Designing a minibinder for archaeal transcription factor E

The target is transcription factor E from Archaea, or possibly one domain of it.

Target sequence: MKVSEELYLKVAALVGGDDAIGVVSALLDLKKASDEEIANRTGLRLPNVRKVLYKLLDSSLVAFEERRERMEQTVFYWYPLPEQVYGFIQTEERNLIKRLKAKFNYLRSHEFYHCGTPTCRRLTFEEAVETLFKCPTCGKPLNRVDVTDIIEAIEGRIETIQRELKESFGVPIKTLKSRRK

The binder has 68 residues, arranged as two helices joined by a loop.

Starting design: MERETRRDKVRRIRREFRRIQRLARREFREEKKIFGPDGGDDDDVELIEELFRSAILRAIIKEFRSRR

A model of the two together, with the target as the first chain:
């Protein structure tokens, strides 16, 4: 199964920043490489290469194997994992949908109060009771605010993300799980 | 059909990614309205940033799919 190299490089840029495109392109050419080899190949400073590699590792977009070299030094040899791209995307978007749903439920479950000062936060009714309906930051009176438009916008965003994921992948996640062997 | 060097490919992909970021940032201005004109509370900052990342990611996928 082919994963587009260009898709992988752009996802890597999102995760690891501008330098990640060069790092991952070098890894694709070298197939397996130390951070020093990557730095030499890309012209990037070694600390920048390491930062990128560990960001990509955290997202499972690259991996390494340990190799014991002469004089018992351990060297990490990094390699790309382009096959992880689709799973990374689905996990990121699914987690976002979960957080949006949690925010939706929170907003529907409370009444909100605000002092009108942009730098001050909204309070729930329960919080406002504890402050005697005075903003704890600025001291101004708290007035009830309507969050219905926010609730509706979050709902529409969830639907948009879900629709776009279906259009992009077309196949349910169970296909990926059925490859368990 | 001229072969692209690794350096040219990196430059092209970086340019394409930056274009996607700019388009997503324009669209993100509408996303911020989700939390109202006052920008929401402190907890919403992280969610807004995740929405921005999502917009970029979905734009990358759409571009890839439209080329097929």
């Amino acid at each position: 199964m082919k994963v587009s190299e260009e898709l992988y490089l752009k996802v890597a840029a999102l995760v690891g920043g501008d330098d990640a495109i060069g790092v991952v392109s070098a890894l694709l050419d070298l197939k397996k490489a130390s951070d020093e080899e990557i730095a030499n190949r890309t012209g990037l400073r070694l600390p920048n290469v390491r930062k990128v590699l560990y960001k990509l590792l955290d997202s499972s977009l690259v991996a390494f194997e340990e190799r014991r070299e002469r004089m018992e030094q351990t060297v990490f040899y990094w390699y790309p994992l382009p096959e992880q791209v689709y799973g990374f995307i689905q996990t990121e978007e699914r987690n976002l949908i979960k957080r949006l749903k949690a925010k939706f439920n929170y907003l529907r479950s409370h009444e909100f109060y605000h002092c009108g000062t942009p730098t001050c936060r909204r309070l729930t009714f329960e919080e406002a009771v504890e402050t005697l309906f005075k903003c704890p930051t600025c001291g101004k009176p708290l007035n009830r605010v309507d969050v219905t438009d926010i609730i509706e916008a979050i709902e529409g965003r969830i639907e948009t993300i879900q629709r776009e994921l279906k259009e992009s992948f077309g196949v349910p996640i169970k296909t990926l799980k059925s490859r368990r062997k | 059909m001229e072969r692209e060097t690794r350096r040219d490919k990196v430059r092209r992909i970086r340019r394409e990614f930056r274009r996607i970021q700019r388009l997503a940032r324009r669209e993100f201005r509408e996303e911020k309205k989700i939390f109202g004109p006052d920008g929401g509370d402190d907890d919403d900052v992280e969610l807004i940033e995740e929405l921005f990342r999502s917009a970029i990611l979905r734009a990358i996928i759409k571009e890839f799919r439209s080329r097929r």

The site is mostly helical. Near the target's N-terminus, nonpolar A13, L14 and I21 lie among charged residues such as K10 and D18. Further along come basic R99, K103, R122 and R157, and nonpolar I150, I154 and I161.

Structures and outcomes alike are computed, with each effect drawn from a comparison of predicted interfaces rather than from a measurement. Every round makes substitutions in the working design, the best binder so far.

How is binding affected by E31→R + F35→Y + L57→F? Prediction: negatively. In helix 2, the new phenylalanine reaches beyond target L14 to F88, I89 and E92. But position 31, in helix 1, trades a salt bridge with target R157 for a like charge beside it, which may outweigh the extra packing.

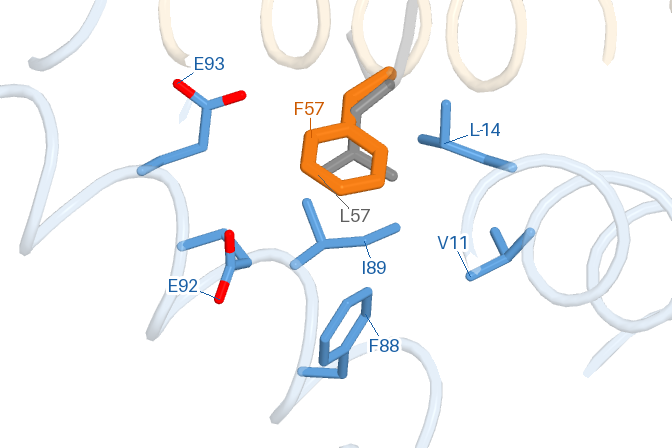
L57→F near target L14, F88, I89 and E92, with the old side chain gray, the new one orange and target residues blue. Dashes in these pictures mark polar contacts in a single prediction; only those that persist from model to model count as bonds in the text.

Consider R6→P + K9→R + I13→V + R58→F. Does it raise, lower or preserve binding? Prediction: preserves it. Position 58, in helix 2, gives up a salt bridge with target E164 but adds packing against E93 and L165. Proline in helix 1 loses the bridge to target D29, so gains and losses may cancel.

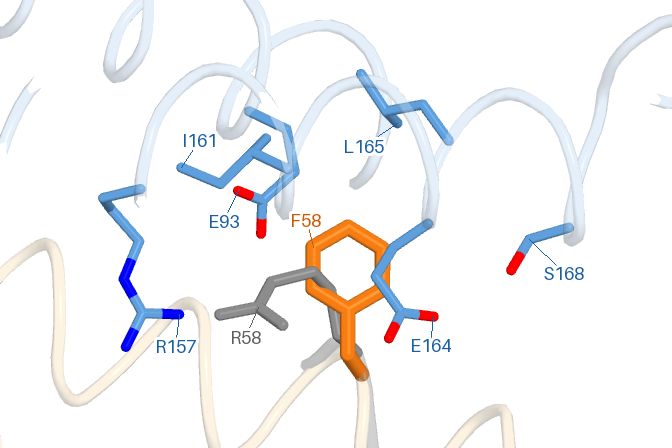
R58→F near target E93, I161, E164 and L165.

True or false: E31→Y + E50→R + L51→I strengthens binding. Prediction: false; it is essentially unchanged. Salt bridges to target R157 and R99 disappear, and isoleucine only grazes target L96, L100 and R157, where leucine packed. The contacts don't explain why this costs so little.

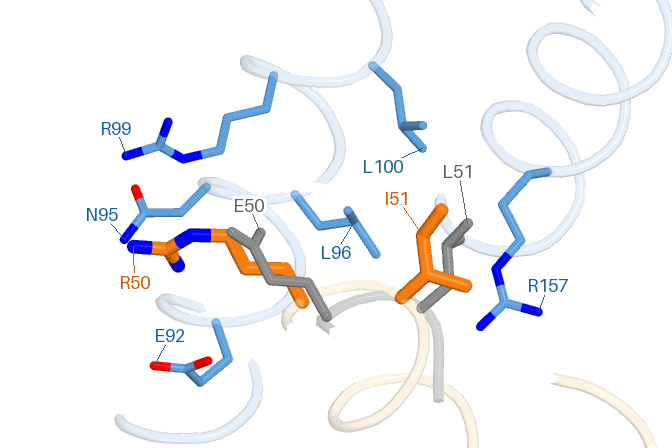
L51→I and E50→R near target L96, R99, L100 and R157.

Were the binder to carry P37→A + R58→F + F64→D, how would it fare? Prediction: likely better than the working design. In the loop, position 37 gains a backbone hydrogen bond to target R122, and late in helix 2, aspartate hydrogen-bonds to target S4. Phenylalanine 58 again covers target I161 and L165 and removes a positive charge near R157. No substitution can be credited alone, and all three are carried forward.

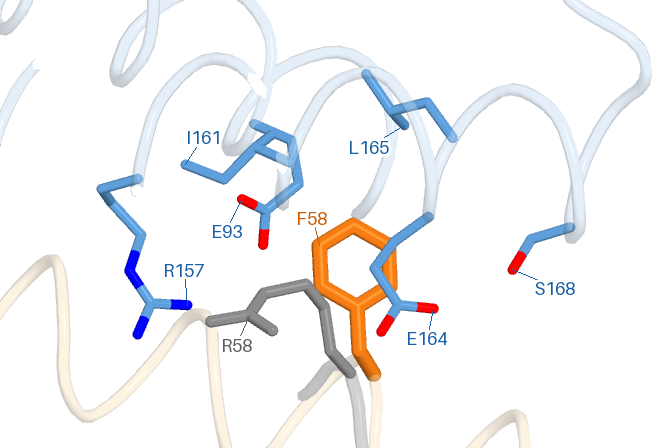
R58→F near target R157, I161, E164 and L165.

How is binding affected by E16→Q + I34→V + E50→V + S54→H? Prediction: it isn't, really. Histidine in helix 2 keeps serine's hydrogen bond to target E93 and adds packing against L96 and I161, perhaps offsetting the two glutamates' lost salt bridges to target K10 and R99.

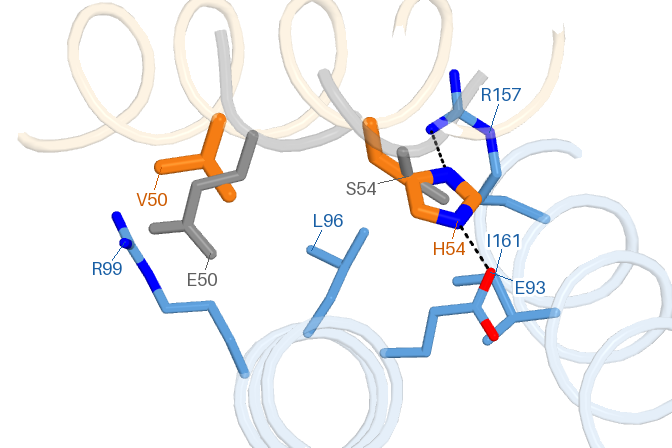
S54→H and E50→V near target E93, L96, R99 and I161.

Consider R18→H + I34→L + F58→L + D64→M. Does binding rise, fall or hold? Prediction: it holds. Leucine 58 retains only target I161, while methionine lies against target V3, E6 and L7. Histidine in helix 1 still engages target D18, with a hydrogen bond replacing the salt bridge.

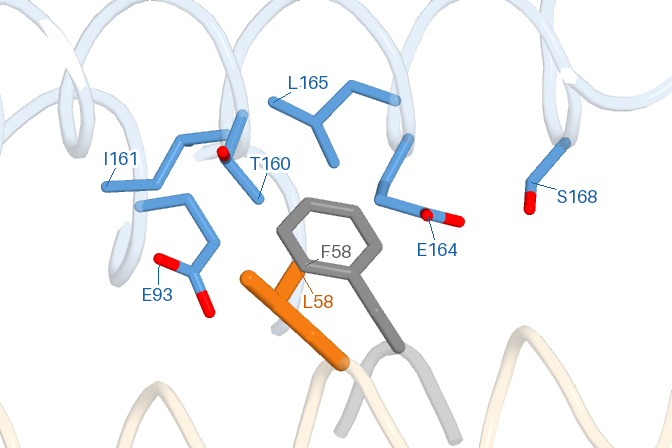
F58→L near target I161, E164 and L165.

True or false: R6→P + F28→V + G40→P + L47→I strengthens binding. Prediction: true, binding improves. The new side chains explain little: both prolines and the valine only brush the target, and position 47 shifts from target L100 to K103 while staying on R99. The benefit may be indirect, since binder E27 gains a salt bridge to target R157, and backbone hydrogen bonding to target R122 moves from binder position 40 to D38 and G39. All four substitutions join the working design.

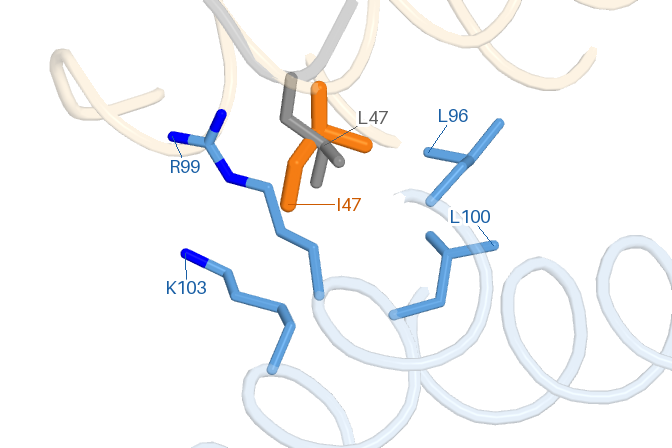
L47→I near target R99, L100 and K103.

Were the binder to carry P40→W + E46→W + E50→Y, how would it fare? Prediction: likely on par with the working design. Two salt bridges from helix 2 to target R99 vanish, though tryptophan 46 still rests against it. The loop tryptophan bonds to target R122 through its backbone, which needs no large ring.

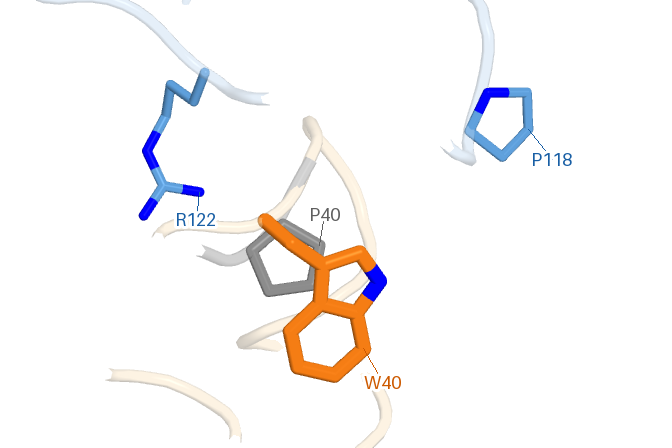
P40→W near target P118 and R122.

How is binding affected by R14→H + F17→Y + D43→A? Prediction: hardly at all. In helix 1, histidine stays against target I21, and tyrosine keeps target K10 and A13 but loses L14. Alanine drops the salt bridges to target R99 and K103, possibly tolerated because other binder acids reach both.

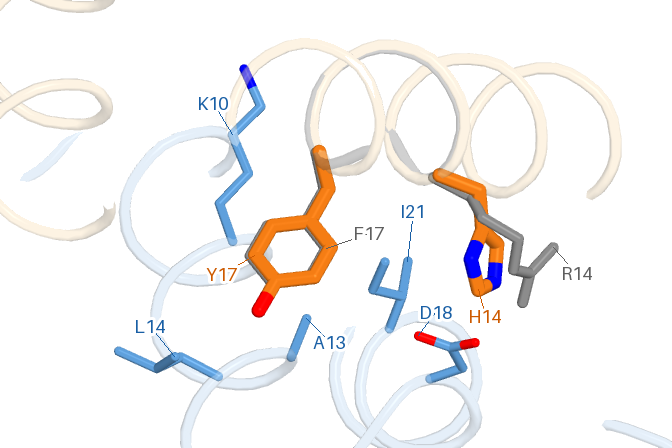
F17→Y and R14→H near target K10, A13, L14, D18 and I21.

Consider E31→F + I34→L + I47→V + F58→Y. Does it raise, lower or preserve binding? Prediction: lowers it. Tyrosine keeps only target E164, perhaps because its hydroxyl suits the nonpolar I161 and L165 poorly. However, position 31 also loses its salt bridge to target R157, and the loop loses hydrogen bonds to target R122, so the cause is uncertain.

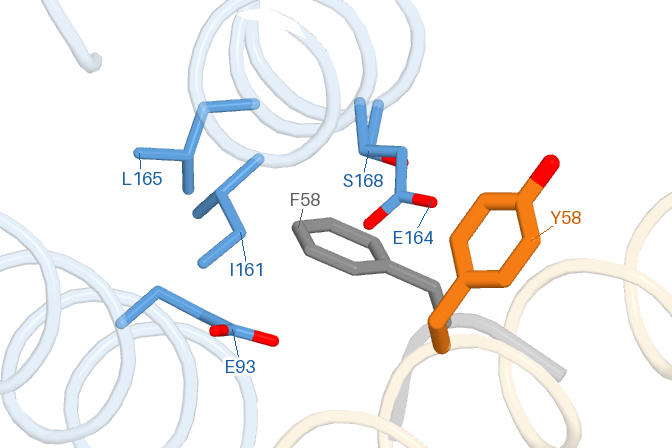
F58→Y near target I161, E164 and L165.

True or false: E31→I + E50→R + I56→A + E63→F strengthens binding. Prediction: false; it stays about the same. The three glutamates lose their salt bridges, but isoleucine packs against target A153 and R157, and phenylalanine against target K10. The long carbon chains of arginine and lysine can accommodate nonpolar partners, which may compensate.

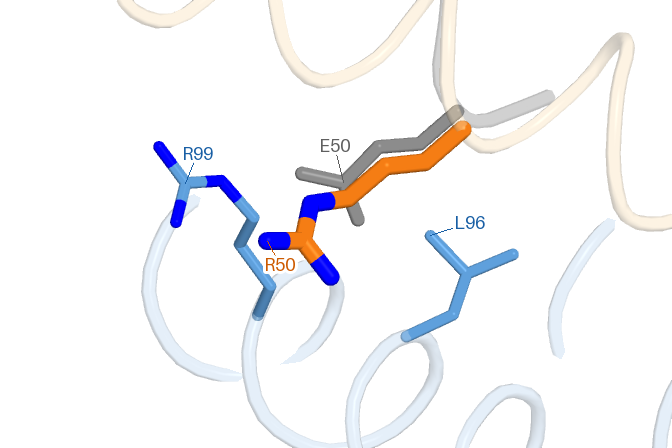
E50→R near target L96 and R99.

How would a binder carrying E27→R + F58→K + K62→A fare? Prediction: likely worse than the working design. Lysine 58 forms a salt bridge with target E164 but abandons E93, I161 and L165. Positions 27 and 62 lose their bridges to target R157 and E164. One new charge pair apparently cannot repay these losses.

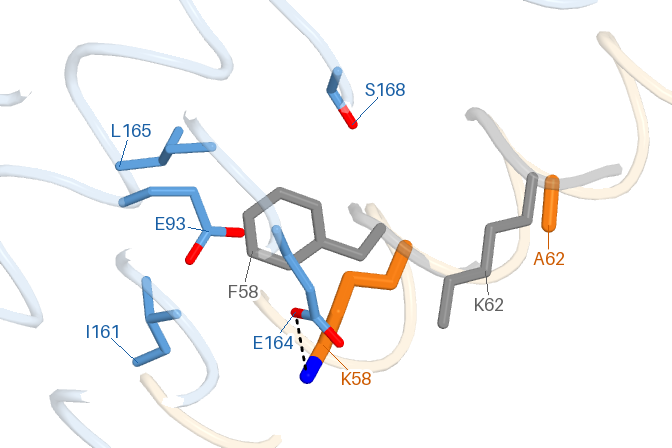
F58→K and K62→A near target I161, E164 and L165.

How is binding affected by R14→Q + F17→E + F35→K + D44→L? Prediction: negatively, by a large margin. Two aromatic residues in helix 1 become charged. Position 17 keeps target A13 but loses K10 and L14, and position 35 leaves target I150 and I154 altogether. Stripping both nonpolar patches is a plausible cause, though leucine 44 also forfeits salt bridges to target K103 and R122.

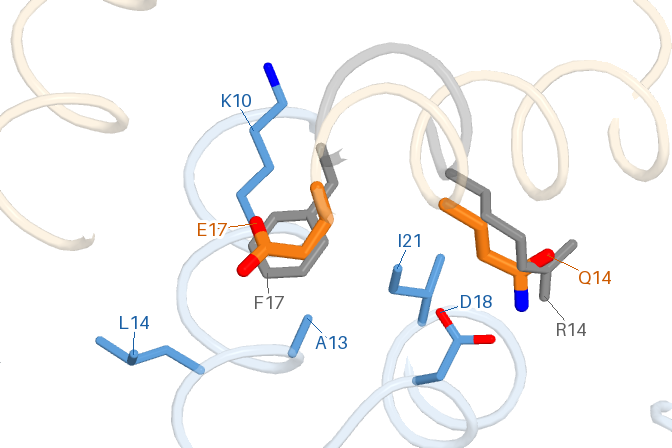
F17→E and R14→Q near target K10, A13, L14 and I21.

Consider R18→V + I34→R + D44→N + E50→D. Does binding rise, fall or hold? Prediction: it falls. Arginine near the end of helix 1 only skims target D149, I150 and A153, where isoleucine packed. Positions 18 and 44 lose their salt bridges, while aspartate 50 keeps the one to target R99. Both lost packing and lost charge pairing may contribute.

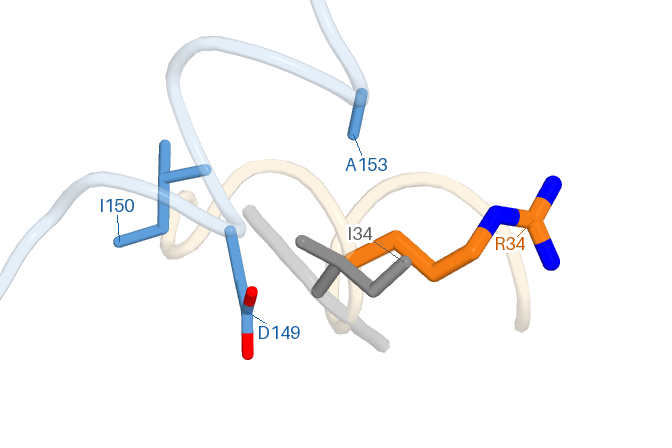
I34→R near target D149, I150 and A153.

True or false: E16→D + L57→Y + R65→F strengthens binding. Prediction: false; there is little change. Tyrosine gains target F88 and E92 while losing V11, and phenylalanine trades a hydrogen bond to target E167 for contact with M1. The shorter aspartate no longer reaches target K10, possibly cancelling any gain.

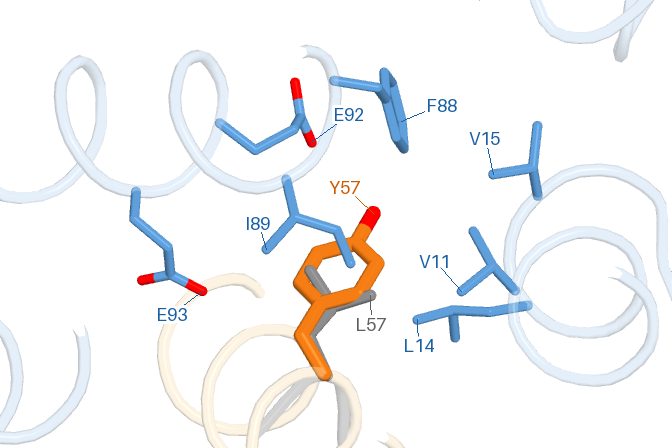
L57→Y near target V11, L14, F88, I89 and E92.

The best design overall comes from round seven and carries R6→P + F28→V + P37→A + G40→P + L47→I + R58→F + F64→D. It is predicted to bind better than the start, and its interface is modelled with confidence.

Final design: MERETPRDKVRRIRREFRRIQRLARREVREEKKIFGADGPDDDDVEIIEELFRSAILFAIIKEDRSRR

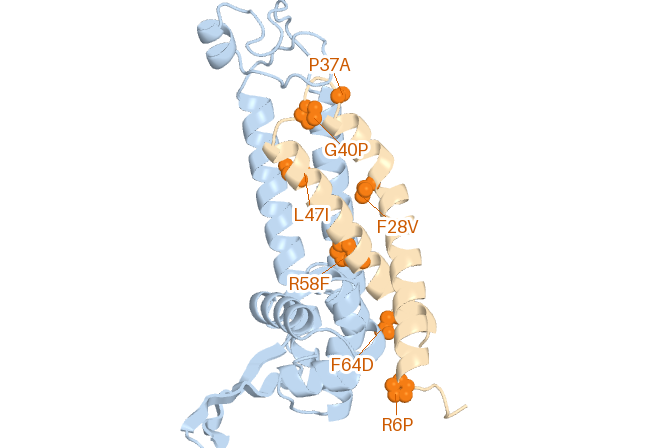
The final complex, with the target pale blue, the binder pale orange and side chains that differ from the start as orange spheres.

What does this target want from a binder? Because substitutions always come in groups, each preference is an inference. The predictions favor nonpolar side chains on three patches: an aromatic at binder position 17 against target A13 and L14, hydrophobic residues at 34 and 35 against target I150 and I154, and phenylalanine at 58 against target I161 and L165, with leucine apparently tolerated. They also favor a loop whose backbone can hydrogen-bond to target R122.

Among polar contacts, the predictions lean toward acids at binder positions 27 and 44, facing target R157 and K103, and a hydrogen-bond donor at 18 for target D18. The acid at binder position 50 seems replaceable. The changes to avoid, on these predictions, are charges at binder positions 17, 34 and 35, lysine or tyrosine at 58, and positive charges facing target R157.